Interviewer: The target is the quinol monooxygenase YgiN from an unclassified Mesorhizobium: MMFIANLLARAETVDQVRDILIDLTRQTSAEPGAVSYHAAQSTSDPTHFNVVEQYRDHAAWESHMASPHVRDALSAFNYLLREPPAATAFEVFAEYMAAPADSRAI

The starting design is a 66-residue minibinder: SLLDKLMKDLAAKVEAVLEANPDPEAKKEFESLKARFEGSDDRDEKFNLFIQVLQLHFKLKRAAQQ

Predicted starting complex, target first:
């Protein structure tokens, strides 16, 4: 199951939000139920971030939300974001992952 | 379920902010979201309701800090 989060930093907090998302990515990678976690910044609006995340099932997502690293991030976002964080759940019905590009040497 | 525990903990935080900073419109919205969550047996619906209460808590915390 997939979730897409939208985060709108204040102009003066962009670097702090980015640093929190880097740390969330690292800590989420250690969760056994986390399949993938991508934190991205808009190329046209540096205050706009998206997180695309996948978990094995609902229980894995609930464990993520109960973790200290998510609790701490949400607490910090109360001071750093200009709007509430948004998250929407999606069911993946089609997907593709490209092979690593290391075969370019051929 | 763990989602039910997460909602219980979140609801307590929302109640604390509303006690310290009364807002009748926000209280009505919170009680509606909480009741719909408690009356649901659909995990996807409960997830969406939980997110809406998270967003409400954020708004209340921001208002209380100003």
């Amino acid at each position: 199951m997939m979730f897409i989060a939208n985060l709108l930093a204040r102009a003066e907090t962009v670097d702090q939000v980015r640093d929190i998302l880097i740390d969330l990515t690292r800590q989420t990678s250690a969760e056994p139920g986390a399949v993938s976690y991508h934190a991205a910044q808009s190329t046209s609006d540096p205050t706009h971030f998206n997180v695309v995340e996948q978990y094995r099932d609902h229980a894995a997502w609930e464990s993520h939300m109960a973790s200290p690293h998510v609790r701490d991030a949400l607490s910090a976002f109360n001071y750093l974001l200009r709007e509430p964080p948004a998250a929407t759940a999606f069911e993946v019905f089609a997907e593709y992952m490209a092979a690593p590009a290391d075969s370019r040497a051929i | 379920s763990l989602l039910d525990k997460l909602m219980k903990d979140l609801a307590a935080k929302v109640e604390a902010v509303l006690e310290a900073n009364p807002d009748p419109e926000a209280k009505k919205e919170f009680e509606s979201l909480k009741a719909r969550f408690e009356g649901s047996d659909d995990r996807d619906e409960k997830f969406n309701l939980f997110i809406q209460v998270l967003q409400l808590h954020f708004k209340l915390k921001r208002a209380a800090q100003q």

How does it sit?

Designer: All structures and outcomes here are computed predictions, and real binding may differ. On binder helix 1, Leu2, Leu3 and Leu6 cover the target helix bearing Trp61, Glu62, Met65 and Ala66. Binder helix 3 runs from the target's His58, Phe3 and Trp61 to its loop around Pro84 and Pro85.

Interviewer: What does F47I do?

Designer: Binder Phe47, on helix 3, rests against the target's Phe3, Trp61 and Ala89. The substitution is predicted to strengthen binding and is kept. Isoleucine trades Ala89 for target His58, and binder Ile51 now reaches Phe3 and Trp61. A smaller side chain may let the helix settle closer.

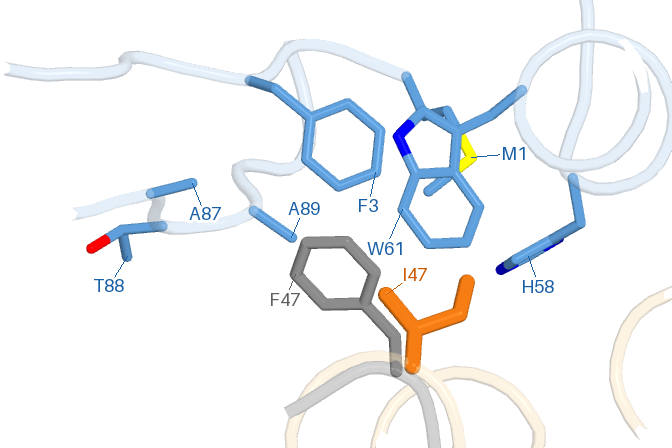
F47I near target Phe3, His58 and Trp61, with the old side chain gray, the new orange and target residues blue. Here and below, any dashes link polar atoms that lie close in one sampled model; the discussion ignores those that don't recur across predictions.

Interviewer: And L3F+I47L+R62K?

Designer: Leu3 touches target Glu62, Ile47 sits in that aromatic patch, and Arg62, on helix 3, contacts target Leu81 and Arg82. Predicted affinity is far lower than for the best design so far. The mutant cannot be placed reliably, so no contacts explain the loss.

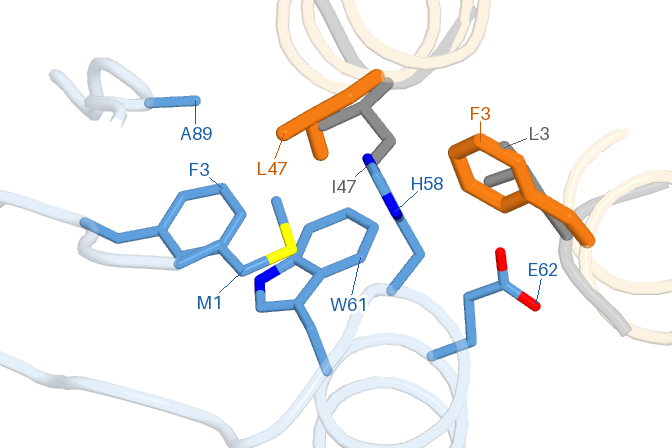
L3F+I47L overlaid on the earlier pose, near target Phe3, Trp61 and Glu62.

Interviewer: What about L2V+I51V+Q55Y?

Designer: Leu2 meets target Glu62 and Ala66, Ile51 meets target Phe3, Trp61 and Ala87, and Gln55 hydrogen-bonds to the target's Pro85 backbone. This mutant scores far below the best design so far. Its position is uncertain, and no single substitution can be blamed.

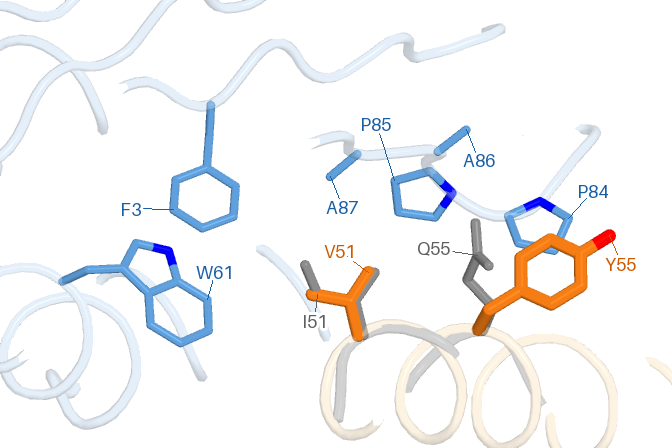
I51V+Q55Y near target Phe3, Trp61 and Pro85.

Interviewer: How does L6K fare?

Designer: Leu6 lies against the target's Glu62, Met65 and Ala66. Lysine is expected to reduce affinity sharply. No dependable arrangement emerges, possibly because burying a charge there costs too much, even beside a glutamate.

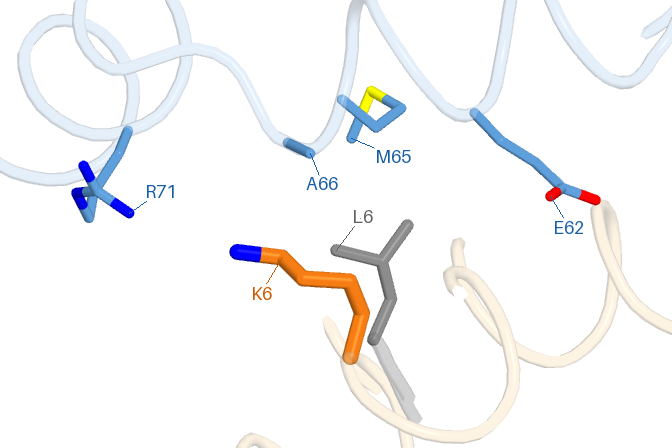
L6K near target Glu62, Met65 and Ala66.

Interviewer: And R62M?

Designer: Binder Arg62 hydrogen-bonds to the target's Leu81 backbone and leans on its Arg82. Predicted affinity is higher with methionine, which carries forward. Met62 lies along target Arg82, Glu83 and Pro84, while binder Leu54 and Phe58 gain target Leu74. A flexible, neutral chain probably suits a loop that already carries an arginine.

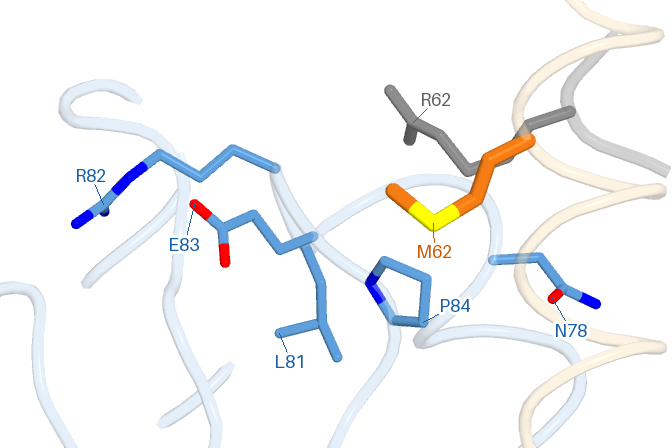
R62M near target Leu81, Arg82, Glu83 and Pro84.

Interviewer: What happens with D9E?

Designer: Asp9, on binder helix 1, has no stable partner on the target. The mutant scores about level, so aspartate stays. The longer glutamate forms a salt bridge with target Arg71, but exposure to water may make that worth little.

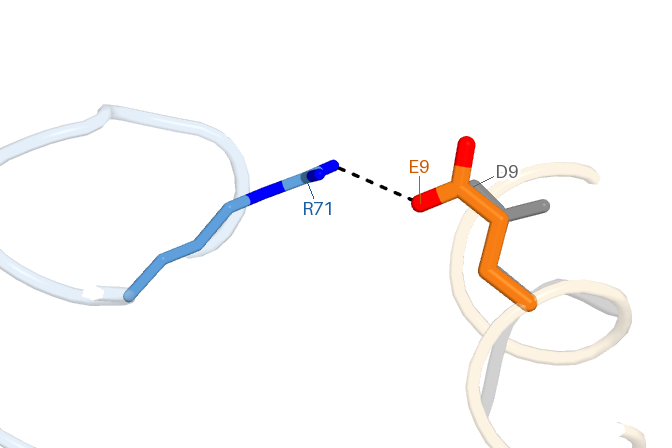
D9E beside target Arg71.

Interviewer: And I51L+K61A+Q65R?

Designer: All are on helix 3. Ile51 contacts target Phe3, Trp61 and Ala87, Lys61 grazes target Asn78, and Gln65 bonds to Asn78's backbone and touches target Tyr79. The combination is expected to enhance affinity and becomes the best design so far. Leu51 exchanges Trp61 for target Thr88, Arg65 adds packing against Asn78, and binder Gln55 settles against target Pro85 and Ala86. Ala61 still only grazes Asn78. A closer fit may explain the gain, but the credit is shared.

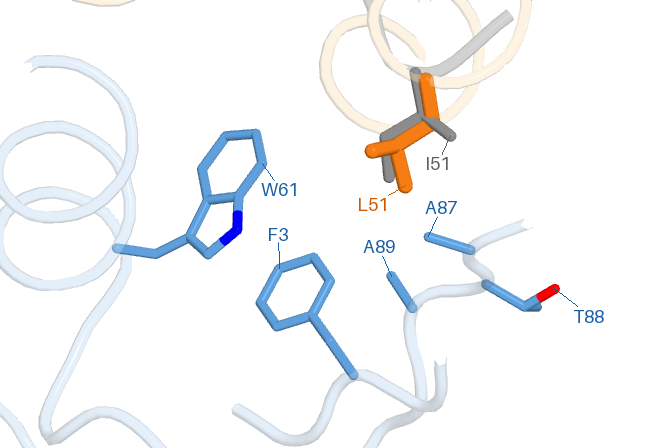
I51L near target Phe3, Ala87 and Thr88.

Interviewer: What does D9E do in this background?

Designer: Binder Asp9 still lacks a steady contact. Predicted affinity hardly moves, and the substitution is left out, although the salt bridge to target Arg71 forms again.

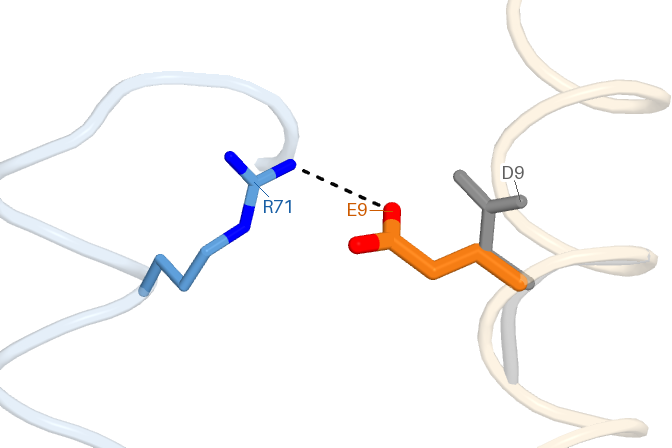
D9E with target Arg71.

Interviewer: And D9E+K27Q+D44N?

Designer: Neither Asp9 nor Lys27, on binder helix 2, holds the target, while Asp44, on helix 3, brushes target Met1. The mutant scores about the same and is set aside. Glu9 pairs with target Arg71 and Asn44 hydrogen-bonds to target His58, while binder Gln55 loses its packing against Pro85. The new bonds may simply replace bonds to water.

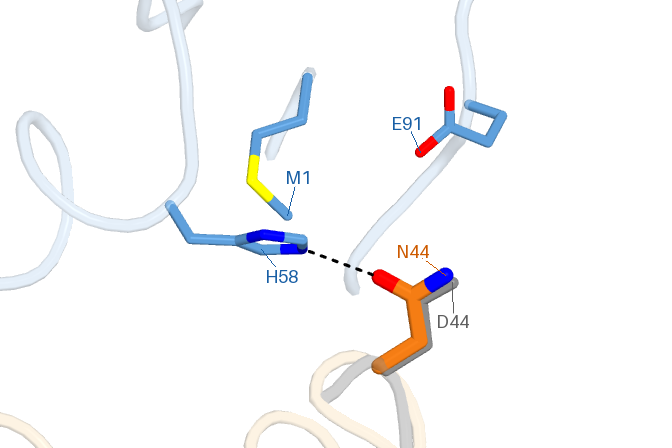
D44N near target Met1, His58 and Glu91.

Interviewer: What about A35G?

Designer: Ala35, on binder helix 2, makes no lasting target contact. Predicted binding is essentially unchanged, and alanine stays. Glycine makes none either, which probably explains the indifference.

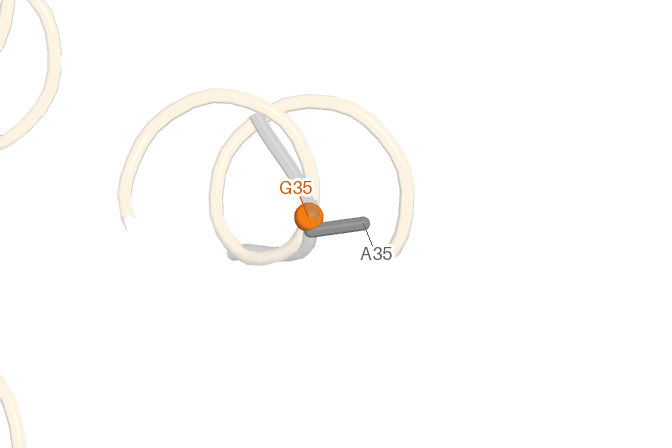
A35G, with no target residue close enough to draw.

Interviewer: And I47Q?

Designer: Ile47 now touches the target's Met1, Phe3, His58 and Trp61. Glutamine is expected to leave affinity about where it is and is not adopted. It keeps Phe3 and Trp61, while binder Leu51 shifts from target Thr88 to Trp61. Moderate size may matter more here than being nonpolar.

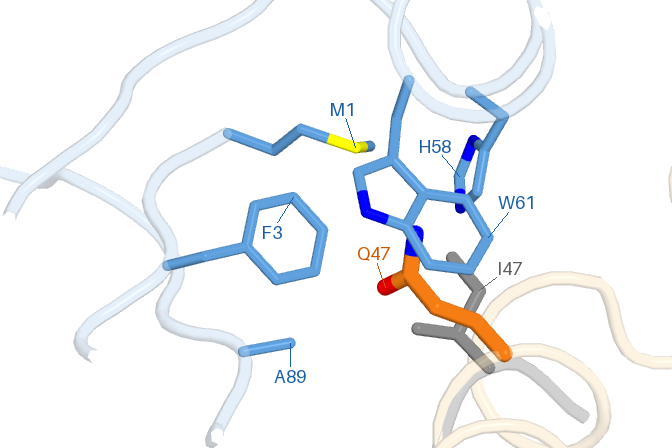
I47Q near target Met1, Phe3, His58 and Trp61.

Interviewer: How about D44N alone?

Designer: Binder Asp44 only skims target Met1. The mutant scores on a par with the best design so far, which stands. The hydrogen bond to target His58 returns but apparently adds little.

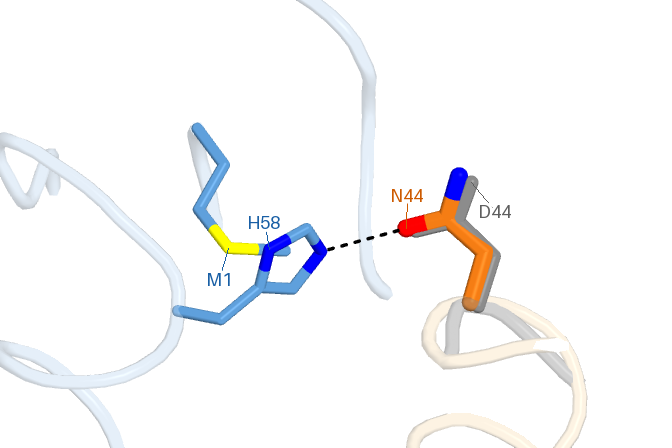
D44N beside target Met1 and His58.

Interviewer: What does F58V do?

Designer: Binder Phe58, on helix 3, nestles among the target's Leu74, Phe77, Asn78, Pro84 and Pro85. Valine is predicted to weaken binding. It retains only the prolines, and seems too short to bridge the target's loop and helix.

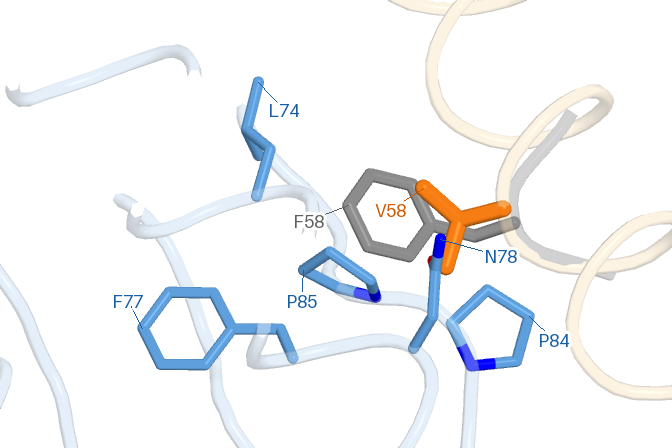
F58V near target Leu74, Phe77, Pro84 and Pro85.

Interviewer: And H57N+F58W+M62I?

Designer: Binder His57 has no consistent contact, Phe58 fills that pocket, and Met62 touches target Leu81, Glu83 and Pro84. Predicted affinity is much lower. Trp58 loses target Phe77, Ile62 loses Leu81, and binder Arg65 approaches the similarly charged target Arg10. A bulkier ring or a branched chain could disturb the fit, but their effects cannot be separated.

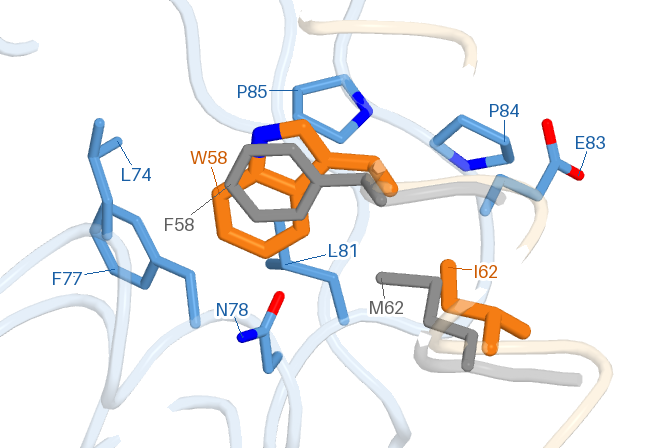
F58W+M62I near target Phe77, Leu81 and Pro84.

Interviewer: What about F58R?

Designer: The ring of Phe58 spans the pocket from target Leu74 to Pro85. Arginine is expected to reduce affinity greatly. It hydrogen-bonds to target Asn78 and keeps Pro85, but gives up Leu74, Phe77 and Pro84. A charge probably suits this mostly nonpolar pocket poorly.

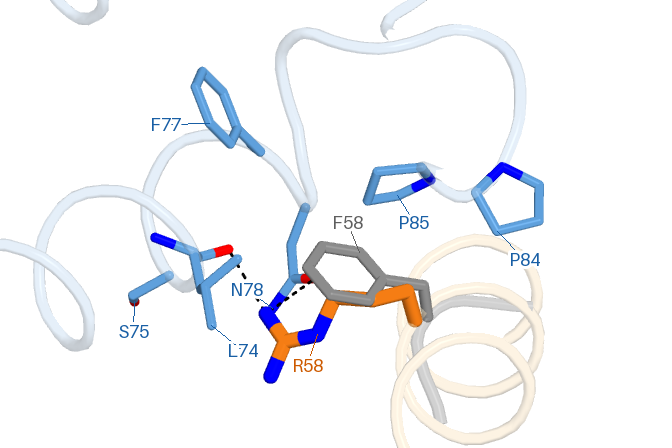
F58R near target Leu74, Phe77, Asn78 and Pro85.

Interviewer: And L51I+Q55F+R65M?

Designer: Leu51 contacts target Phe3, Ala87 and Thr88, while Gln55 and Arg65 hydrogen-bond to the target backbone at Pro85 and Asn78, respectively. The mutant scores far below the best design so far. Phe55 and binder Met65 preserve the packing but lose those bonds, and Ile51 leaves Ala87 and Thr88 for target Trp61. The missing bonds are a plausible cause, though not an isolated one.

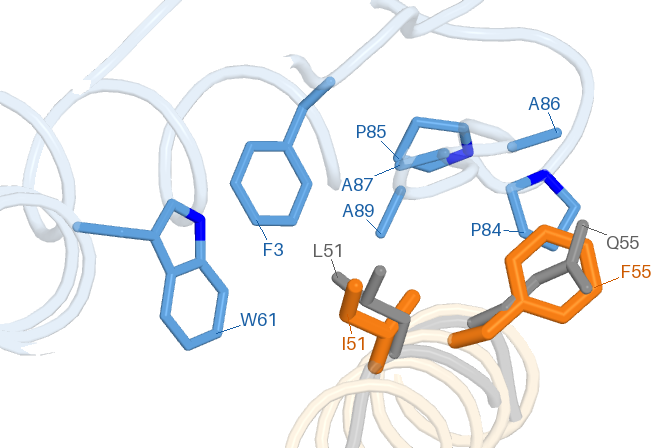
L51I+Q55F near target Phe3, Trp61, Pro85 and Ala86.

Interviewer: Which design comes out best overall?

Designer: The one carrying F47I+I51L+K61A+R62M+Q65R. Its predicted affinity is far higher than the starting design's, and its interface is modelled with confidence. Its sequence is: SLLDKLMKDLAAKVEAVLEANPDPEAKKEFESLKARFEGSDDRDEKINLFLQVLQLHFKLAMAARQ

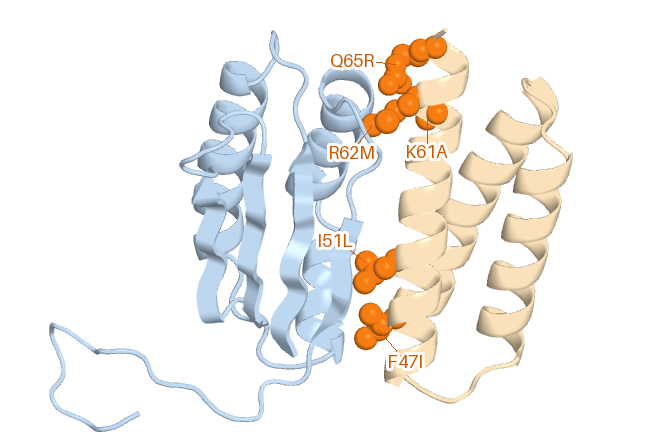
The final complex, with the target pale blue, the binder pale orange and the changed side chains as orange spheres.

Interviewer: So what does this target want from a binder?

Designer: The predictions favor a largely nonpolar face built from two helices. On helix 1, leucines at 2, 3 and 6 cover the target around Glu62 and Ala66. On helix 3, position 47 suits a medium side chain, isoleucine or glutamine, against target Phe3 and Trp61, with binder Phe50 and Leu51 alongside. Phenylalanine at 58 links target Leu74 and Phe77 to the prolines, and methionine is preferred to arginine at 62. Gln55 and Arg65 supply hydrogen bonds to the target backbone, though neither is changed on its own.

The predictions argue against lysine at binder position 6, and against a small or positively charged residue at 58. Extra polar contacts from positions 9 and 44, like the substitutions on helix 2, bring no clear predicted gain.